# Fitting a nanobody to a site of mixed polarity

A surface that mixes hydrophobic side chains with charged ones poses a double problem: a binder must cover the nonpolar patches without burying charges that lack partners. Such a site, largely helical, was presented by a domain of unknown function from Criibacterium bergeronii, annotated from an E. rectale gene description. All structures and binding effects described here were computed, not measured.

Target sequence: MQMDMFSLNASAFFSITNMHNTIPTSSLNSSQTKQSLQSMGINTNSAQYRAATANMGKFGGLGHTTASAIRNRMSHYDANGDFIDPISGLTGMLVTDKNRNSIRRMVNIPENIKQEMFDLTKREFLAENGVQNGDTTKRSDVFYKMYPQIKKDDRLAAGYTLEQYESEYTQAFYDAVKAKDPNWSVGKPINPKFLEGITRQNVEATLQKNSSGLIKVGIHKYV

Starting nanobody: QVQLQESGGGVVGPGGSLRLACAFSGRISFGSTVAWFRQTPGEERDFVAAINVARGRTSYGDFVEGRFTITRDNAKNTVNLQMNFLKPEDTADYYCAASKFPLALSEYDYWGQGTQVTVSS

This is the structural model for those sequences.
Amino acid sequence: MQMDMFSLNASAFFSITNMHNTIPTSSLNSSQTKQSLQSMGINTNSAQYRAATANMGKFGGLGHTTASAIRNRMSHYDANGDFIDPISGLTGMLVTDKNRNSIRRMVNIPENIKQEMFDLTKREFLAENGVQNGDTTKRSDVFYKMYPQIKKDDRLAAGYTLEQYESEYTQAFYDAVKAKDPNWSVGKPINPKFLEGITRQNVEATLQKNSSGLIKVGIHKYV
Amino acid sequence: QVQLQESGGGVVGPGGSLRLACAFSGRISFGSTVAWFRQTPGEERDFVAAINVARGRTSYGDFVEGRFTITRDNAKNTVNLQMNFLKPEDTADYYCAASKFPLALSEYDYWGQGTQVTVSS
Repeated sequence: MQMDMFSLNASAFFSITNMHNTIPTSSLNSSQTKQSLQSMGINTNSAQYRAATANMGKFGGLGHTTASAIRNRMSHYDANGDFIDPISGLTGMLVTDKNRNSIRRMVNIPENIKQEMFDLTKREFLAENGVQNGDTTKRSDVFYKMYPQIKKDDRLAAGYTLEQYESEYTQAFYDAVKAKDPNWSVGKPINPKFLEGITRQNVEATLQKNSSGLIKVGIHKYV
Repeated sequence: QVQLQESGGGVVGPGGSLRLACAFSGRISFGSTVAWFRQTPGEERDFVAAINVARGRTSYGDFVEGRFTITRDNAKNTVNLQMNFLKPEDTADYYCAASKFPLALSEYDYWGQGTQVTVSS
């Protein structure tokens, strides 16, 4: 039996935003609800209102009345009707049934962002002895720096793209250390000279971008 | 590949406490979100809590009402859910989930097998 991925992601989305619970469609359109919304000064023609009520009969909302549930749901959207992710505070981060099969695609991201991530991952790889589960705060900061430069519809894919490059940079550093010291293992100290001469351009020259990722097509050319 | 293993489930009386742990292995993305969900038989999964592991920002399901706290332990490579003032309604299978890349809370790539929490009435 195949479970609809929208159902899983939608449940998580609505629970996180306190929009879990069903309110009957008749409640949404009642004269009492319309009157309450009017007295609250809510613009029922706004993009915010349309976004907040679009699935409300299916997923509900938090509030003592239908009108207050609508107002609470509206607080999770911006004036353009875009959902504001509560963990990041960013728009364009919503996975839907419409976009879920296209968010893991390679898009163009700024060269200075790739360079900053490369330099950062090299520094942290050395400082952490190749461990990959250390403090990732600074790597996350690179994503937040990239975010406003990316059009909304590409933001999920840009994050995916950046992660793909970061992963390949890390692998290149691992391979370089193993080539110089085959007995080294993750967690052991690294001679920083083993990574000298590795550039982002040289690592990327061993890769080919396709629509959904990076494919290794060569080996390191460092000496 | 990230692998997730939940622990800490069990049986407690009303008002009791439990601490769930989600241990993960493998590489975690710089933008990973780790979350807890719960499910009772015949119902959809409910969101419990999430944490952005790099930035520490958290979010909670509305039924939590301040009773649960999600935290990251970098040294142990775990995400923990402290559950206090437990009610019979909290009885469920609790699942840990994680994202692979910087995503909003709505996309999770990895799921654990679950741990049962039972709150006796």

Numbering runs sequentially along each chain rather than following an antibody scheme. Every replacement was made in the nanobody, whose binding loops are CDR1, CDR2 and CDR3. Each variant was built from and compared with the baseline, the best design up to that point.

## 1. F101->D + D109->Y

In CDR3, F101 lay against target I103, R104, Y160 and E163, while D109 formed a salt bridge with R104. The variant was predicted to bind far more weakly and was dropped. It could not be placed reliably on the target. Putting a carboxylate near E163 and removing a salt bridge could each have been costly.

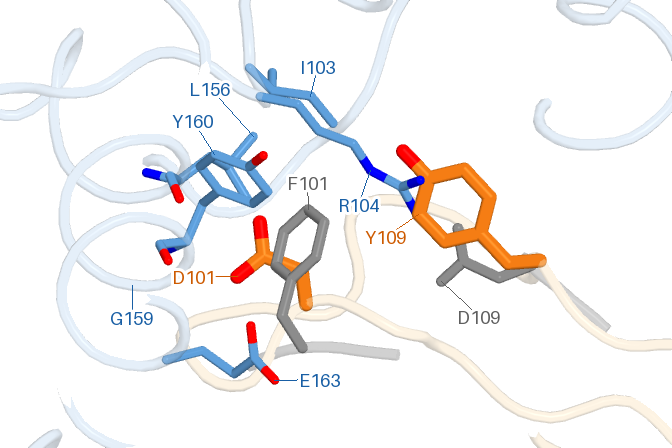
F101->D + D109->Y laid onto the baseline pose near target R104, Y160 and E163, with old side chains gray, new ones orange and target residues blue. Only one of the repeated predictions is pictured each time, with dashes for its possible hydrogen bonds; only those that persist from model to model count as bonds in the text.

## 2. I28->D + A50->E

The backbone of CDR1 residue I28 hydrogen-bonded to target N133, and A50 in CDR2 grazed target I87. A much weaker binder was expected, so the baseline stood. No dependable binding geometry emerged, but either new acid may have been hard to strip of water.

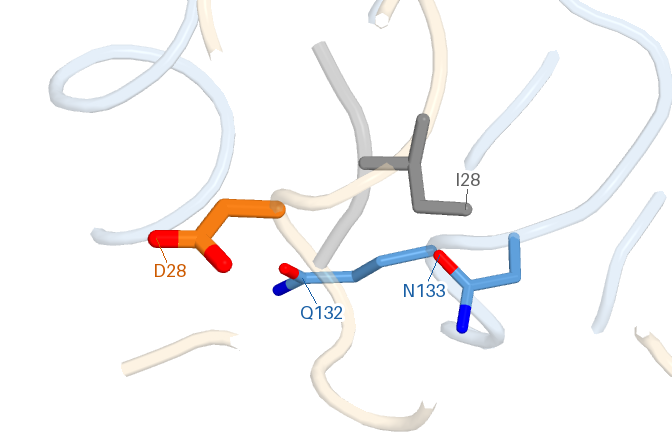
I28->D laid onto the baseline pose beside target Q132 and N133.

## 3. R27->T + R55->H

R27 in CDR1 formed salt bridges with target E163 and E166 and a hydrogen bond with Q132. R55 in CDR2 paired with target D141 and rested against Y144. Predicted binding was far weaker, and both arginines were retained. Although the variant's orientation was uncertain, shorter, largely neutral side chains probably could not satisfy these target acids.

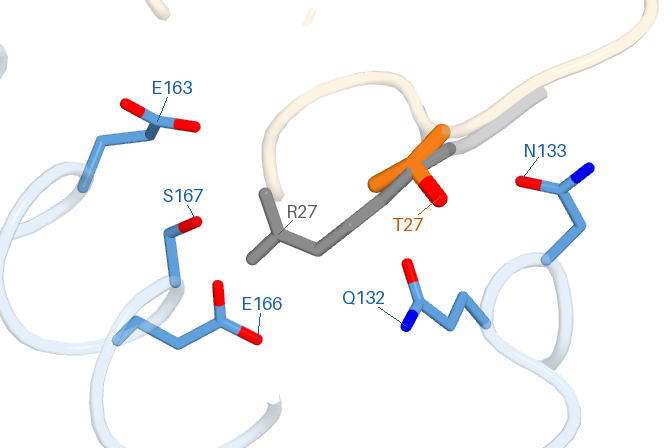
R27->T superimposed on the baseline pose near target Q132, E163 and E166.

## 4. A50->I + F101->Q

Binder A50 lay at the edge of target I87, and F101 covered the patch around target Y160. This variant was expected to be a far weaker binder and was set aside, with no trustworthy model of its complex. Glutamine may have been too polar for the patch, or isoleucine too bulky at position 50.

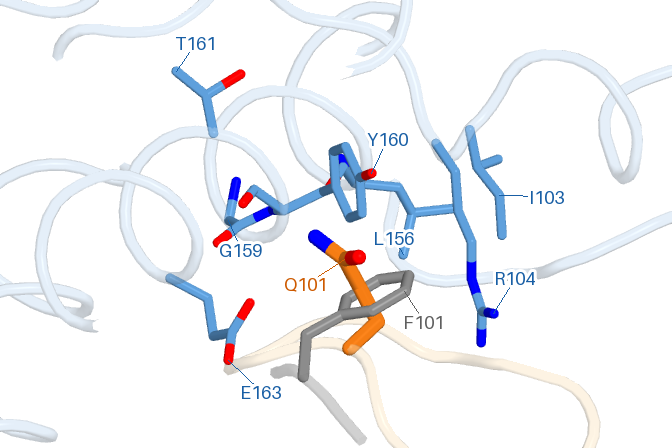
F101->Q laid onto the baseline pose among target I103, R104 and Y160.

## 5. G26->D + R57->Y

G26 in CDR1 made a backbone hydrogen bond to target N133, while R57 in CDR2 touched target I87. The pair was predicted to weaken binding greatly and was not kept. The new contacts were uncertain. Glycine permits unusual backbone angles, so its loss may have strained CDR1.

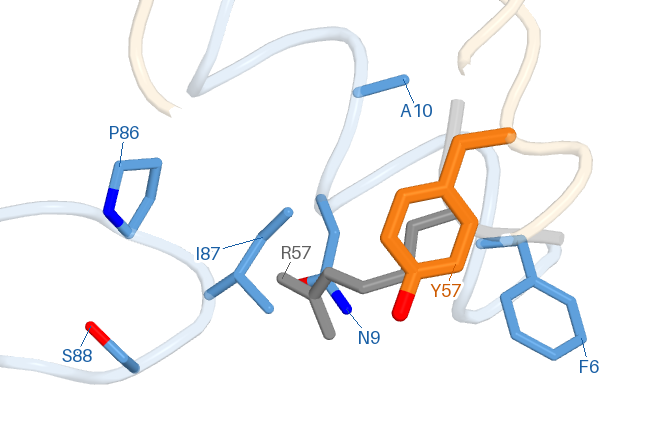
R57->Y with target P86, I87 and S88.

## 6. T58->V + F101->L

T58 in CDR2 only brushed target I87, whereas F101 contacted target I103, R104, Y160 and E163. The variant was predicted to bind more tightly and became the baseline.

L101 kept the contacts with I103, R104 and Y160 but left E163, and V58 had no persistent partner. Binder F30, P102 and L103 gained contacts with target T136, E163 and F143, respectively. A smaller hydrophobic residue at 101 may have let the loops settle, although an indirect contribution from V58 could not be excluded.

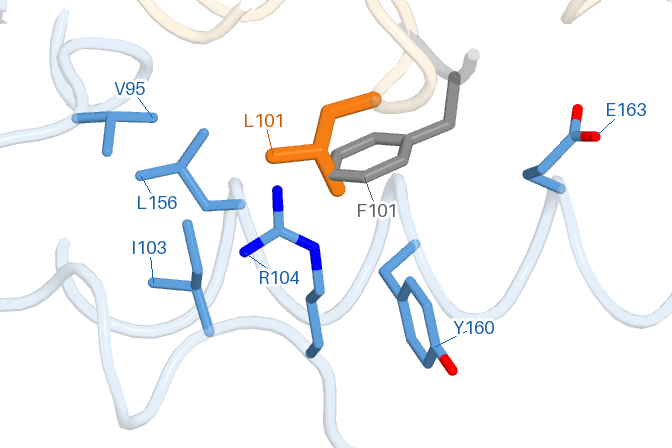
F101->L among target I103, R104, Y160 and E163.

## 7. L101->E + P102->L

In CDR3, L101 met target I103, R104 and Y160, and P102 met target G159 and E163. With much weaker binding predicted, the variant was discarded. Its placement was unresolved. Like aspartate and glutamine earlier, glutamate may have been too polar at 101, and losing proline may also have loosened the loop.

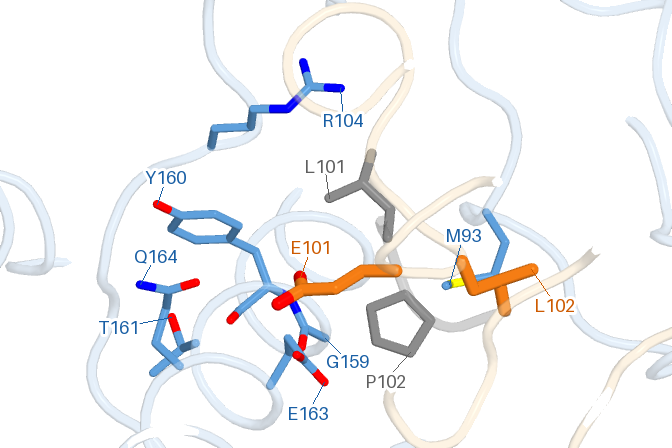
L101->E + P102->L laid onto the baseline pose near target R104, G159, Y160 and E163.

## 8. F30->W + A54->M

F30 in CDR1 occupied a pocket lined by target M117, T136, R139, S140, F143, L162, E163 and E166. The backbone of A54 in CDR2 hydrogen-bonded to target T137. The result was expected to be a far weaker binder, leaving the baseline unchanged.

W30 lost contact with L162 and E163, along with a backbone hydrogen bond to T136. M54 reached target S140 and Y144 but gave up the T137 bond. The larger side chains plausibly prevented the loops from seating fully.

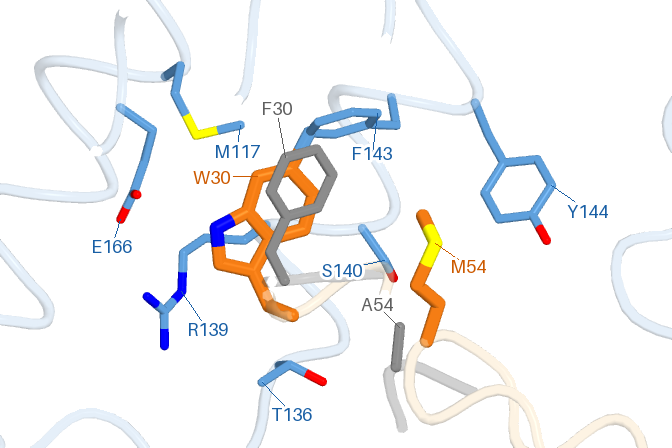
F30->W + A54->M with target M117, S140, F143 and Y144.

## 9. F30->H + S106->L

Binder F30 filled its pocket, while S106 in CDR3 touched target A10 and hydrogen-bonded to the backbone of target V95. This design was predicted to bind much more weakly and went no further. Its interface could not be defined. Histidine may have been too polar beside target M117 and F143, and leucine lacked serine's hydrogen-bonding hydroxyl.

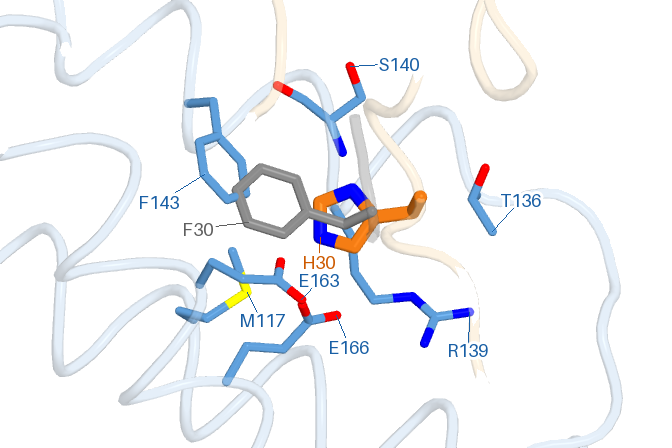
F30->H among target M117, R139, F143 and E166.

## 10. R55->K + L105->E

Binder R55 engaged target D141 and Y144. In this baseline, CDR3 residue L105 nestled among target F14, F83, D85 and L94, with backbone hydrogen bonds to M93 and V95. Far weaker binding was predicted, and neither replacement was adopted. No reliable complex was obtained. Since lysine preserved the charge, the likelier cause was glutamate entering hydrophobic surroundings beside D85.

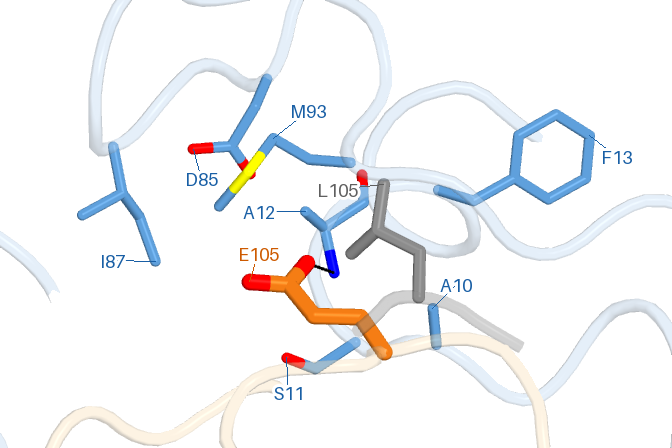
L105->E near target F13, D85, I87 and M93.

## 11. F30->Y + Y108->R

Binder F30 sat against target M117, F143 and L162, while Y108 in CDR3 scarcely reached target A12. The variant, expected to be a much weaker binder, was dropped. Its binding mode was unclear. The pocket may have accommodated a hydroxyl poorly, or arginine may have disturbed CDR3.

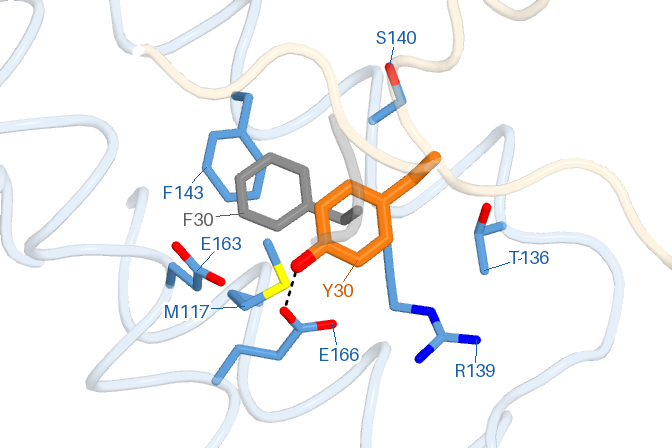
F30->Y with target M117, F143, E163 and E166.

## 12. I28->E + F30->Y

Within CDR1, I28 and the pocket residue F30 made backbone hydrogen bonds to target N133 and T136, respectively. Binding was again predicted to be far weaker, and the baseline held. No convincing arrangement emerged. The recurrence of tyrosine cast further suspicion on its hydroxyl, although that replacement was never tested alone.

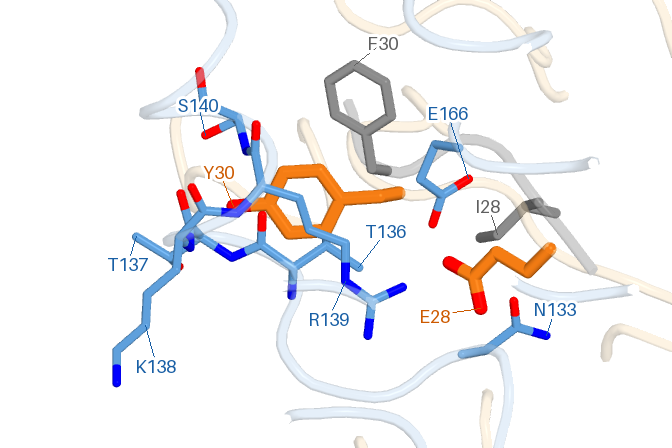
I28->E + F30->Y laid onto the baseline pose near target N133, T136 and R139.

## 13. T33->V + L105->F

T33 in CDR1 had no lasting target contact, and binder L105 lay among target F14, F83, D85 and L94. This variant was expected to be a far stronger binder and became the baseline.

The nanobody shifted on the target. V33 now touched target I87, and F105 met target A12, F13 and I16 in place of leucine's partners. Binder I28 traded its hydrogen bond with target N133 for bonds with Q132 and R139, and touched T136, which binder F30 released. Better hydrophobic contact probably helped, but the effects of the replacements and the shift could not be separated.

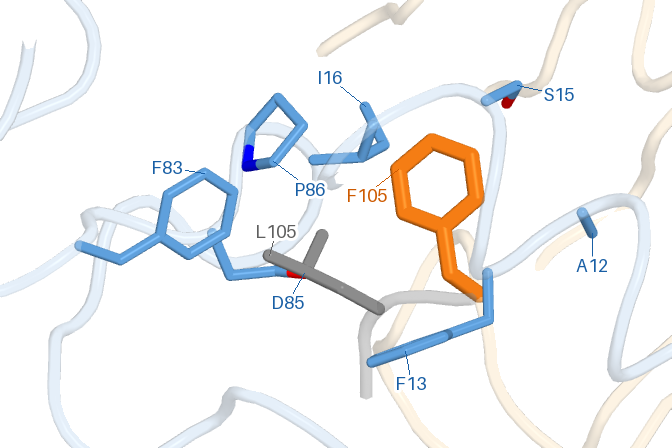
L105->F beside target A12, F13 and I16.

## 14. N52->D + P102->M

N52 in CDR2 touched target I87 and hydrogen-bonded to its backbone, while binder P102 now rested on target F143. The prediction was for much weaker binding, so the pair was rejected. The complex was poorly defined. Aspartate's side chain could not donate a hydrogen bond as asparagine's could, and methionine may have made CDR3 too flexible.

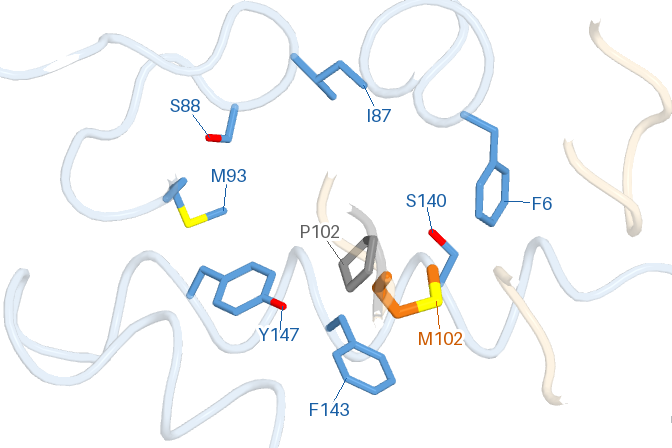
P102->M near target M93, F143 and Y147.

## 15. N52->L + P102->K

Binder N52 held the backbone of target I87, and P102 contacted target F143. The variant was predicted to bind far more weakly and was not carried forward.

In a shifted pose, L52 touched target I87 and Y144 without the hydrogen bond, while K102 kept F143 and formed a salt bridge with target E163. Hydrogen bonds appeared elsewhere, but binder R27 lost target T170, and binder I28 lost its links to target Q132 and T136. The gains apparently did not repay the loss of asparagine's bond, proline's rigidity or CDR1's fit.

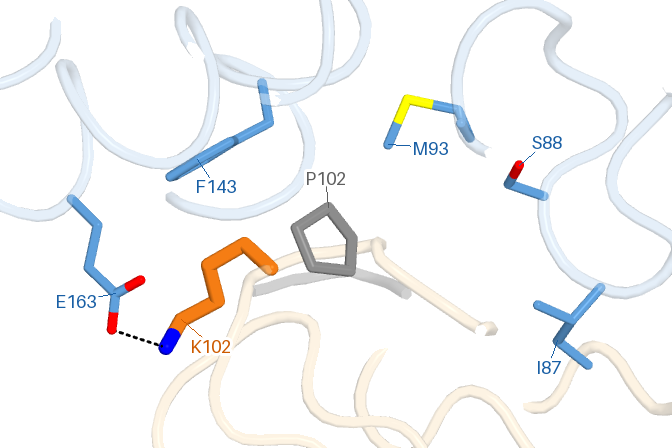
P102->K with target M93, F143 and E163.

## The resulting design

Variant 13 was the best overall, carrying T33->V + T58->V + F101->L + L105->F. It was predicted to bind far more tightly than the starting nanobody, and its interface was modelled with confidence.

Final nanobody: QVQLQESGGGVVGPGGSLRLACAFSGRISFGSVVAWFRQTPGEERDFVAAINVARGRVSYGDFVEGRFTITRDNAKNTVNLQMNFLKPEDTADYYCAASKLPLAFSEYDYWGQGTQVTVSS

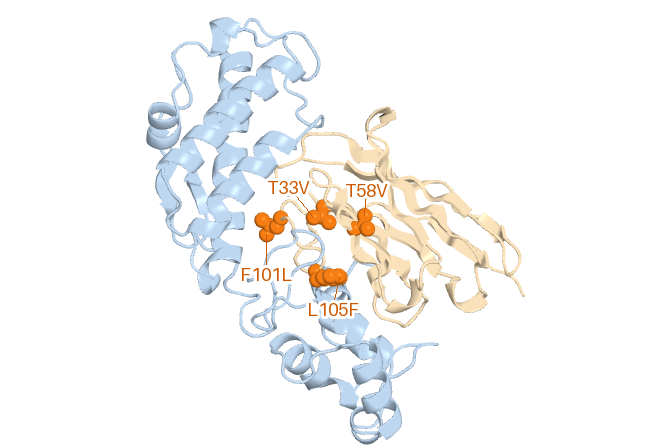
The final complex, with the target pale blue, the nanobody pale orange and side chains that differ from the start as orange spheres.

## What the target wanted from a binder

The predictions favored hydrophobic side chains of suitable size: binder F30 in the pocket of target M117, F143 and L162, L101 against target Y160, P102 against target F143, V33 beside target I87, and F105 against target A12, F13 and I16.

Around these, the favored design used polar contacts. Its CDR1 backbone hydrogen-bonded to target Q132, N133 and R139, and N52 to the backbone of target I87. Binder R55 and K100 paired with target D141 and E163, respectively, and binder E107 and D109 with target R104.

Because replacements came in pairs, preferences at single positions remained inferences. With that caution, the predictions argued against larger or more polar rings at 30, polar residues at 101, acids at 28 or 105, and giving up N52, P102 or the salt-bridging arginines.